Engineer: The target is the S23 ribosomal protein from Prevotellaceae, possibly one domain of it, and the binder is a nanobody.

Target: MNSMKAPIFSFEKLKVWQKARSFHREVFRLTTSFPYEQNYALIPQIRRAALSVPSNISEGAGRLGSKEFVHFISIAYGSLMETMNQLILADDMGYVPEEMMVKLRLDVAEIARMLTALKKKVECGANKGDLMDF

Starting binder: QVQLQESGGGLVQAGGSLRLSCAASGYSFSPIMIGWYRQAPGKEREFVAAIFGPDWTLYADSVKGRFTISRDNAKNTVYLQMNSLKPEDTAVYYCAAWVIIGGKGKYYWGQGTQVTVSS

Predicted complex (target, then binder):
Amino acid sequence: MNSMKAPIFSFEKLKVWQKARSFHREVFRLTTSFPYEQNYALIPQIRRAALSVPSNISEGAGRLGSKEFVHFISIAYGSLMETMNQLILADDMGYVPEEMMVKLRLDVAEIARMLTALKKKVECGANKGDLMDF
Amino acid sequence: QVQLQESGGGLVQAGGSLRLSCAASGYSFSPIMIGWYRQAPGKEREFVAAIFGPDWTLYADSVKGRFTISRDNAKNTVYLQMNSLKPEDTAVYYCAAWVIIGGKGKYYWGQGTQVTVSS
């Protein structure tokens, strides 16, 4: 058995980052099916917002101070809400199957709860650096 | 134009298994989602399982762990493997595809296939 593994960074161990990564992939997939006229409108906006969720989690986790981490968690939360808004708008246009919209709403709600919990843990002085349950 | 043909329904005893097939045909489209729905007599049609793209799946809670949806890209066919069947799984099972046509998404439905689970 090959036991050699590439290094992984601490942010990769955060469950909320893993969920945000998966969410971004599914949003990207969904937008590939949107009508061409959205290529310069809704598509790039949703993709940017969805990408920003895991990006801000990882950037915050790389900062040394708790205040900075909390700041980036708050930015990630804002990006998550922007993505949710844009998914609602896409659904209004008839671009999202009903079952997928339900799934995406559940995923957003879960990530939002995880970001809130992570923020509170970091604010309470989680100096240990072991936030893997978050 | 999207056309869907279900097959594989039948009568089975509780605890048994069936595999449903949904063959999709139509001019070069890639459905965003293909799913299975079911309707028991006197009840509303309910979601069972769906596959989005090659491998993103979603299941109703009532079938998780017992049913598996899969796709054969070469045959444009989606399968529903139904294991550990219960009498409450008795229903007409419909395949549906969701596709954006004319700038708006639409469901296309098959004719349905009967699944009956005897106790």

Where is the site?

Analyst: It spans the target's E26 to P35 and D91 to K103, mostly helical but including the G94 to P97 loop. Every structure and binding outcome here comes from computation, not experiment. Binder numbering is sequential.

Engineer: In the first trial, does the binder attach better after P54W, L58W and K104Y?

Analyst: No, it is predicted to attach less well. Tryptophan 54 loses proline's contact with target R29, and tryptophan 58 keeps target K103 but loses E99. Binder position 104 stays peripheral. The added bulk may fit CDR2 poorly.

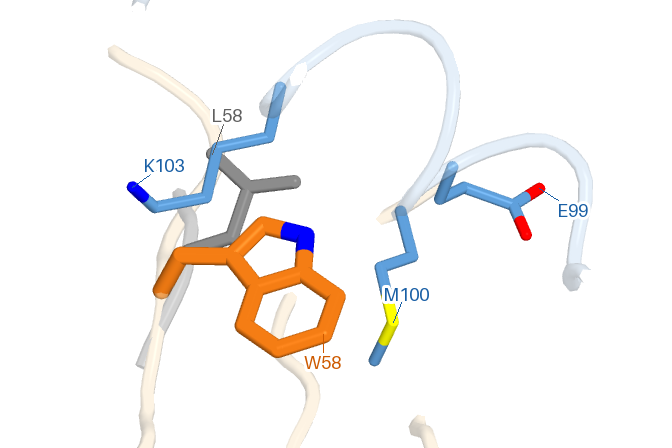
L58W beside target E99, M100 and K103, with the old side chain gray, the new orange and the target blue. Dashes in these pictures mark polar contacts in a single prediction; the description keeps to bonds found in a majority of the models.

Engineer: Does the W98S, Y107R variant bind more tightly than the starting design?

Analyst: No, predicted binding is weaker. Serine gives up tryptophan's packing along target G94 to P97. Arginine replaces tyrosine's hydrogen bonds to target E98 and E99 with a salt bridge to E99, apparently too little compensation.

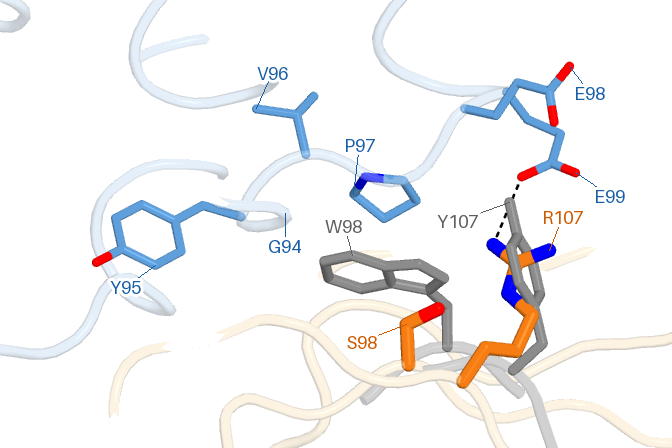
W98S and Y107R beside target G94 to E99.

Engineer: What's the verdict on I32H with W98V?

Analyst: Very unfavourable, with no reliable complex predicted. Both original side chains rest on target P97, so a more polar histidine and a smaller valine may strip its hydrophobic cover.

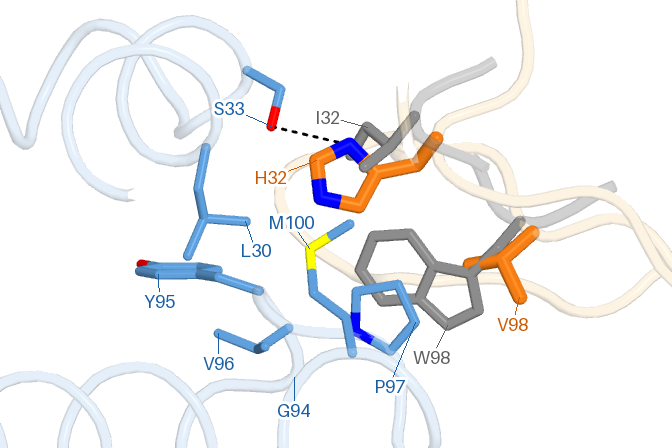
I32H and W98V near target S33 and G94 to P97.

Engineer: Is binding lower or higher after F52E and G103F?

Analyst: Far lower in the prediction, which finds no dependable pose. Binder F52 lies against target R29, L30 and M100, a largely greasy patch where a charge is probably costly. Phenylalanine might also crowd the binder's CDR3.

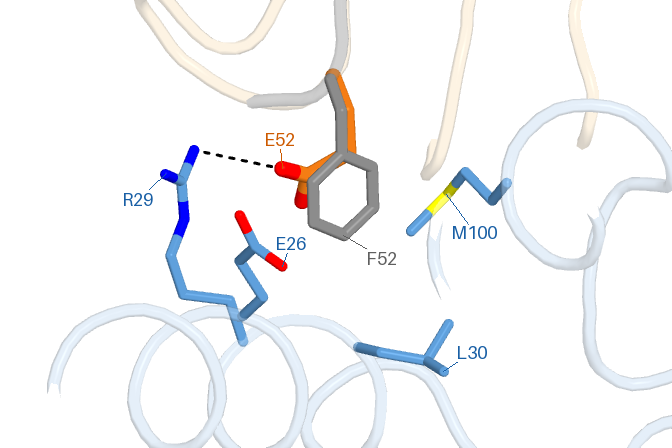
F52E among target E26, R29, L30 and M100.

Engineer: Tell me whether D55W, W56Y and I100W affect binding.

Analyst: They seem to: predicted binding weakens greatly, and placement becomes uncertain. The salt bridge to target R29 cannot survive, and packing on target M100, K103, P35 and Y95 may suffer too.

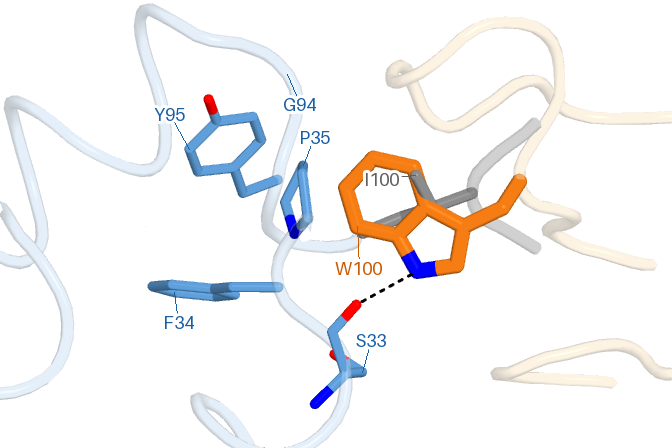
I100W near target P35 and Y95.

Engineer: Does the binder attach better after W98Y and G103Y?

Analyst: No, less well in the model. The tyrosines hydrogen-bond to the target's G94 backbone and E37, but position 98 loses target Y95, and binder F52 leaves target R29 and L30. The lost packing seems to outweigh the new bonds.

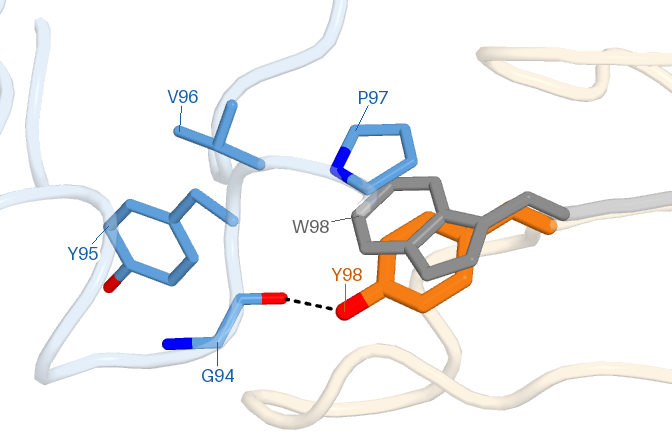
W98Y beside target G94 to P97.

Engineer: Does the M33F, W98F variant bind more tightly?

Analyst: Yes, it is predicted to, and becomes the best design so far. Phenylalanine 33 keeps methionine's contacts with target P97 and E99, phenylalanine 98 covers target Y95 to P97, and binder Y107 now reaches that proline too. Aromatic rings stack well on proline, which may explain the gain. Both edits carry forward.

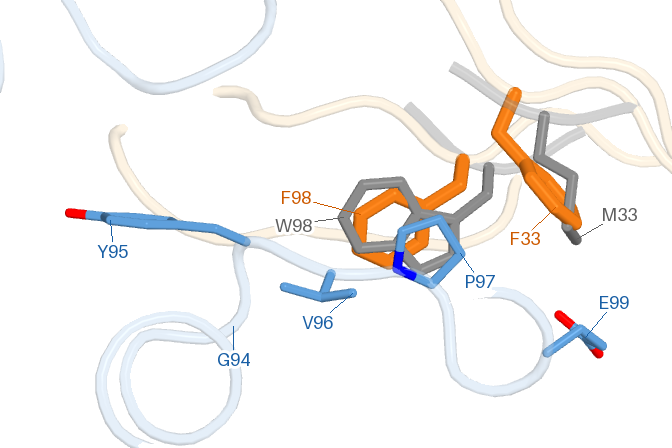
M33F and W98F around target Y95, P97 and E99.

Engineer: What's the verdict on L58D with Y107A?

Analyst: Strongly unfavourable, with no credible modelled complex. Alanine cannot make tyrosine's hydrogen bonds, and aspartate puts a negative charge near target E99, probably repelling it.

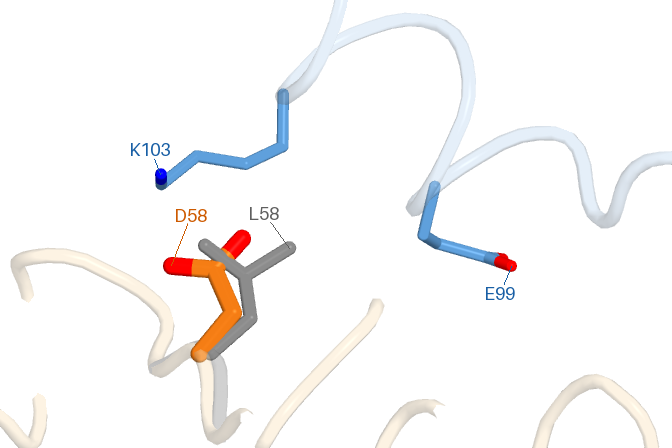
L58D, laid onto the earlier design's pose, beside target E99 and K103.

Engineer: Is binding lower or higher after I101L and K104R?

Analyst: Higher, as computed, so both edits stay. Where lysine only grazed target G94, arginine packs against it and hydrogen-bonds to the target's D92 backbone. Binder W56 also gains a hydrogen bond to target E26. Position 101 makes no lasting contact either way, so arginine's bond is a plausible cause, though not isolated.

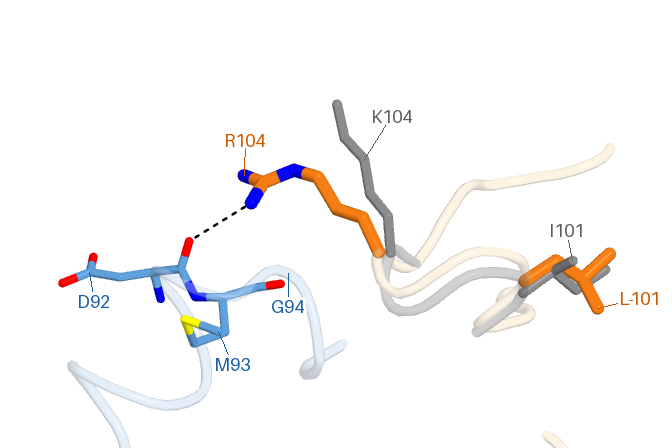
K104R and I101L with target D92, M93 and G94.

Engineer: Tell me whether L58G and Y107W affect binding.

Analyst: They appear to: expected binding falls sharply, leaving no trustworthy pose. Glycine removes the side chain that meets target E99 and K103, while tryptophan lacks tyrosine's hydroxyl and may not fit.

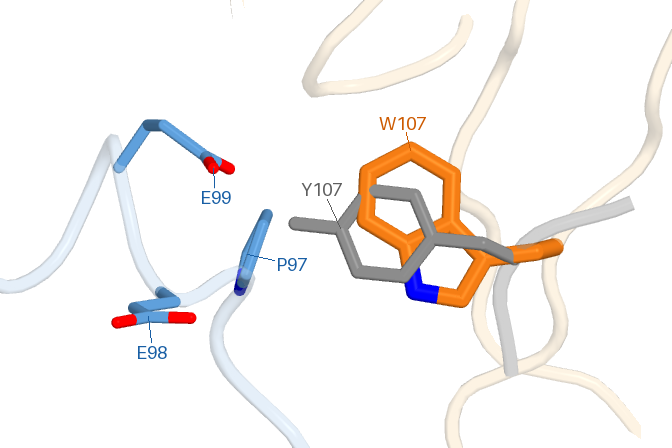
Y107W beside target P97, E98 and E99.

Engineer: Does the binder attach better after D55M, L58F and F98H?

Analyst: No, predicted attachment is much poorer. Methionine forfeits salt bridges to target R25 and R29, and phenylalanine 58 shifts from target E99 to M100. Histidine bonds to the target's G94 backbone but loses V96, again exchanging packing for a polar contact.

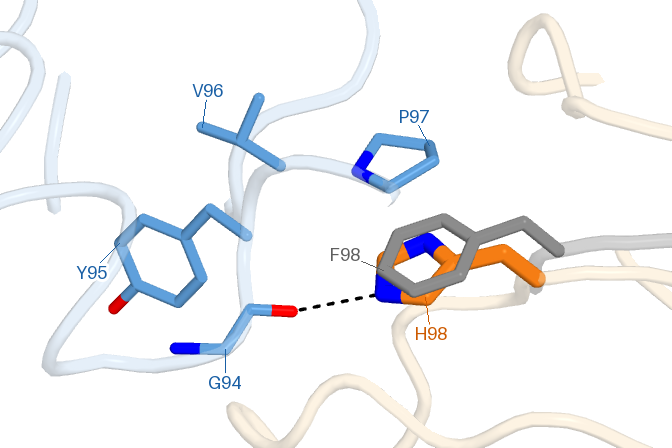
F98H beside target G94 to P97.

Engineer: Does the F52P, G103L, Y107H variant bind more tightly than the best design so far?

Analyst: No, modelled binding is far weaker. Proline keeps target M100 but loses R29 and L30, and histidine only brushes target P97 to E99, without tyrosine's hydrogen bonds. Both may be too short. Leucine, like glycine, hardly engages.

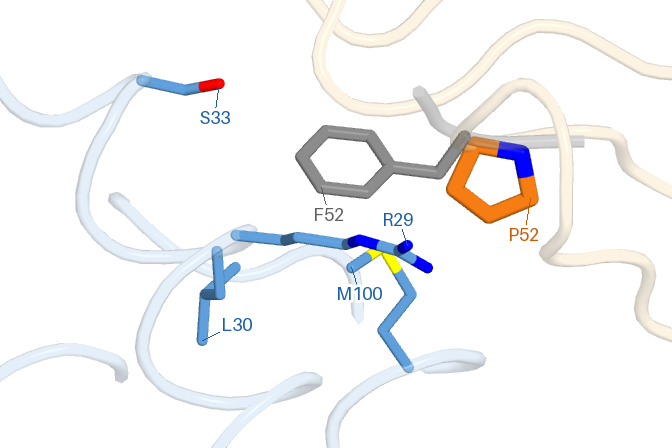
F52P near target R29, L30, S33 and M100.

Engineer: What's the verdict on F33W, D55Y and F98V?

Analyst: Very unfavourable; the prediction cannot place the binder reliably. One ring on target P97 grows, another disappears, and the charge facing target R25 and R29 goes. Any of these could contribute.

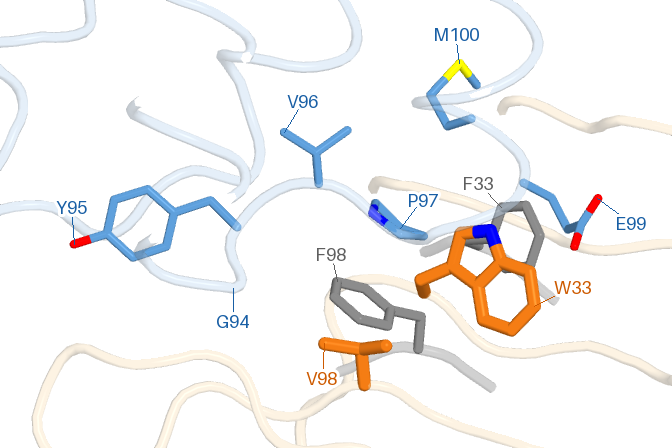
F33W and F98V around target Y95, P97 and E99.

Engineer: Is binding lower or higher after F33Y and L58D?

Analyst: Lower, by prediction. Tyrosine adds a hydrogen bond to target E99 but loses M100. Aspartate scarcely meets target E99 or K103, suggesting that leucine suits their carbon stems better than a charge does.

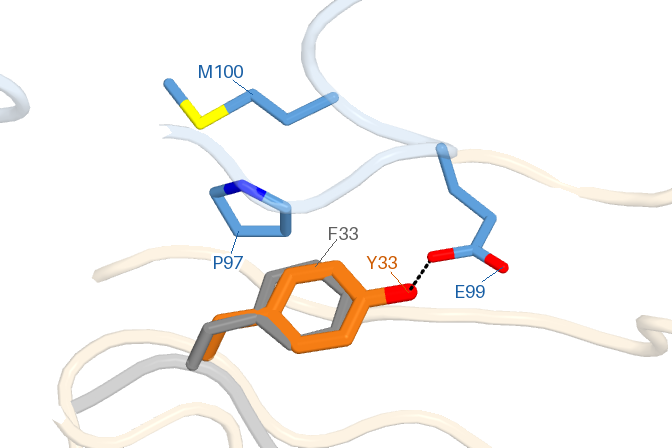
F33Y beside target P97, E99 and M100.

Engineer: Tell me whether S28D, P31G and I34V affect binding.

Analyst: They seem to: predicted binding improves, and all three carry forward. None of these CDR1 positions holds a stable target contact before or after, although binder R104 gains packing on target M93. The contacts leave the gain largely unexplained; loop shape might matter.

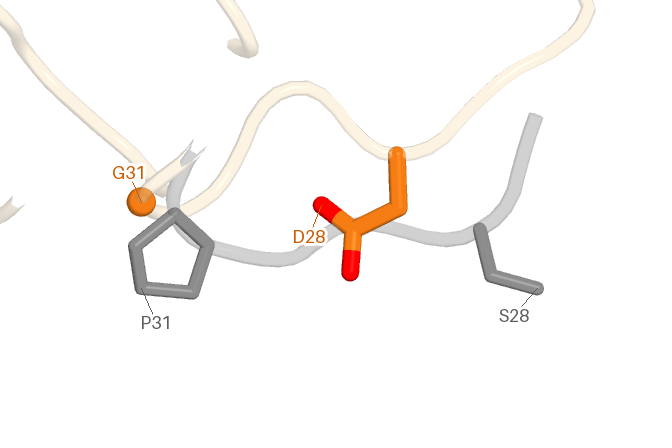
P31G and S28D, with no target residue close enough to draw.

Engineer: Does the binder attach better after L58G, G103R and Y107R?

Analyst: No, far less well in the model. Glycine abandons target E99 and K103, and position 103 of the binder stays marginal. Arginine 107 forms a salt bridge with target E99 but sacrifices the P97 packing and E98 backbone bond.

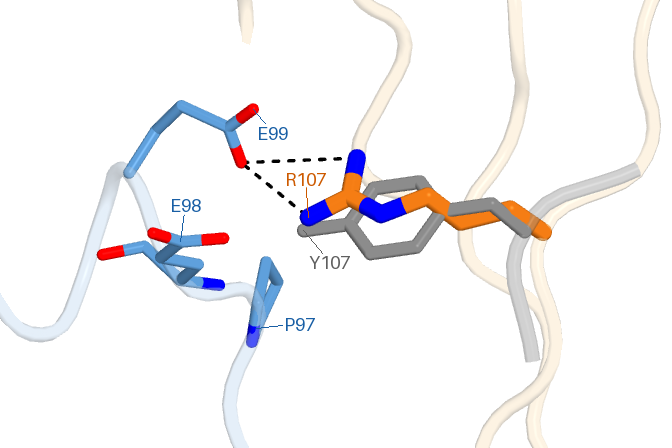
Y107R beside target P97, E98 and E99.

Engineer: Does the F33Y, Y107R variant bind more tightly than the best design so far?

Analyst: No, computed binding is weaker. Both new side chains bond to target E99, but position 107 again loses target P97 and E98, and binder R104 loses its bond to target D92. Charge pairing apparently cannot replace the original tyrosine's fit.

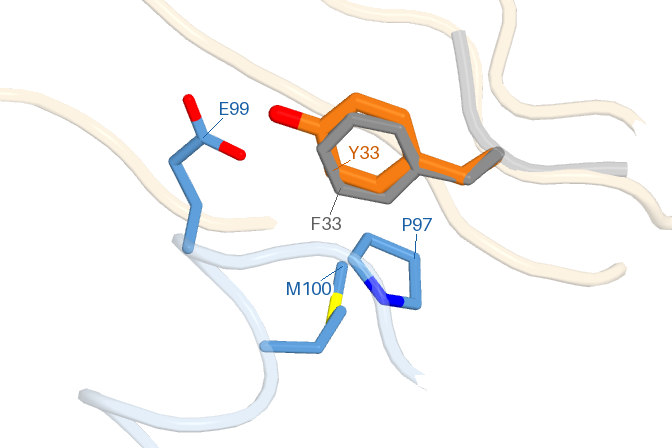
F33Y near target P97, E99 and M100.

Engineer: What's the verdict on F98V with Y107D?

Analyst: Strongly unfavourable, with no convincing complex predicted. Two rings that cover target P97 vanish, and aspartate probably repels target E99.

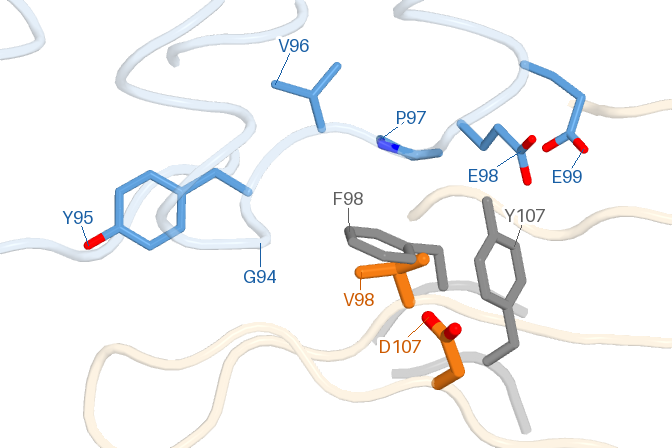
F98V and Y107D beside target G94 to E99.

Engineer: Which design is best overall?

Analyst: The one carrying S28D, P31G, M33F, I34V, W98F, I101L and K104R. It has a confidently modelled interface and is predicted to bind far better than the start.

Final binder: QVQLQESGGGLVQAGGSLRLSCAASGYDFSGIFVGWYRQAPGKEREFVAAIFGPDWTLYADSVKGRFTISRDNAKNTVYLQMNSLKPEDTAVYYCAAFVILGGRGKYYWGQGTQVTVSS

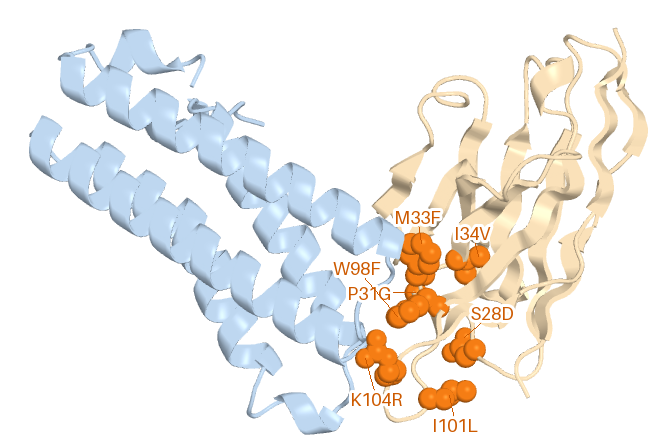
The final complex, with the target pale blue, the binder pale orange and changed side chains as orange spheres.

Engineer: What does this target want from a binder?

Analyst: The predictions favour aromatic rings around target P97: phenylalanine at binder positions 33 and 98, and tyrosine at 107, which also hydrogen-bonds to the target's E98 backbone and E99. Nearby, binder R104 and G105 bond to the target backbone at D92 and G94, binder I100 covers target P35 and Y95, and framework Y37 and F47 meet target E99.

In CDR2, they favour hydrophobic F52 against target L30 and M100, acidic D55 opposite target R29, W56 between target E26 and K103, and L58 along target E99 and K103.

They disfavour trading ring packing for polar contacts, putting small residues at binder 98 or 107, removing the charge at 55, or placing glycine or aspartate at 58. Every trial combines edits, so each single-position preference remains an inference.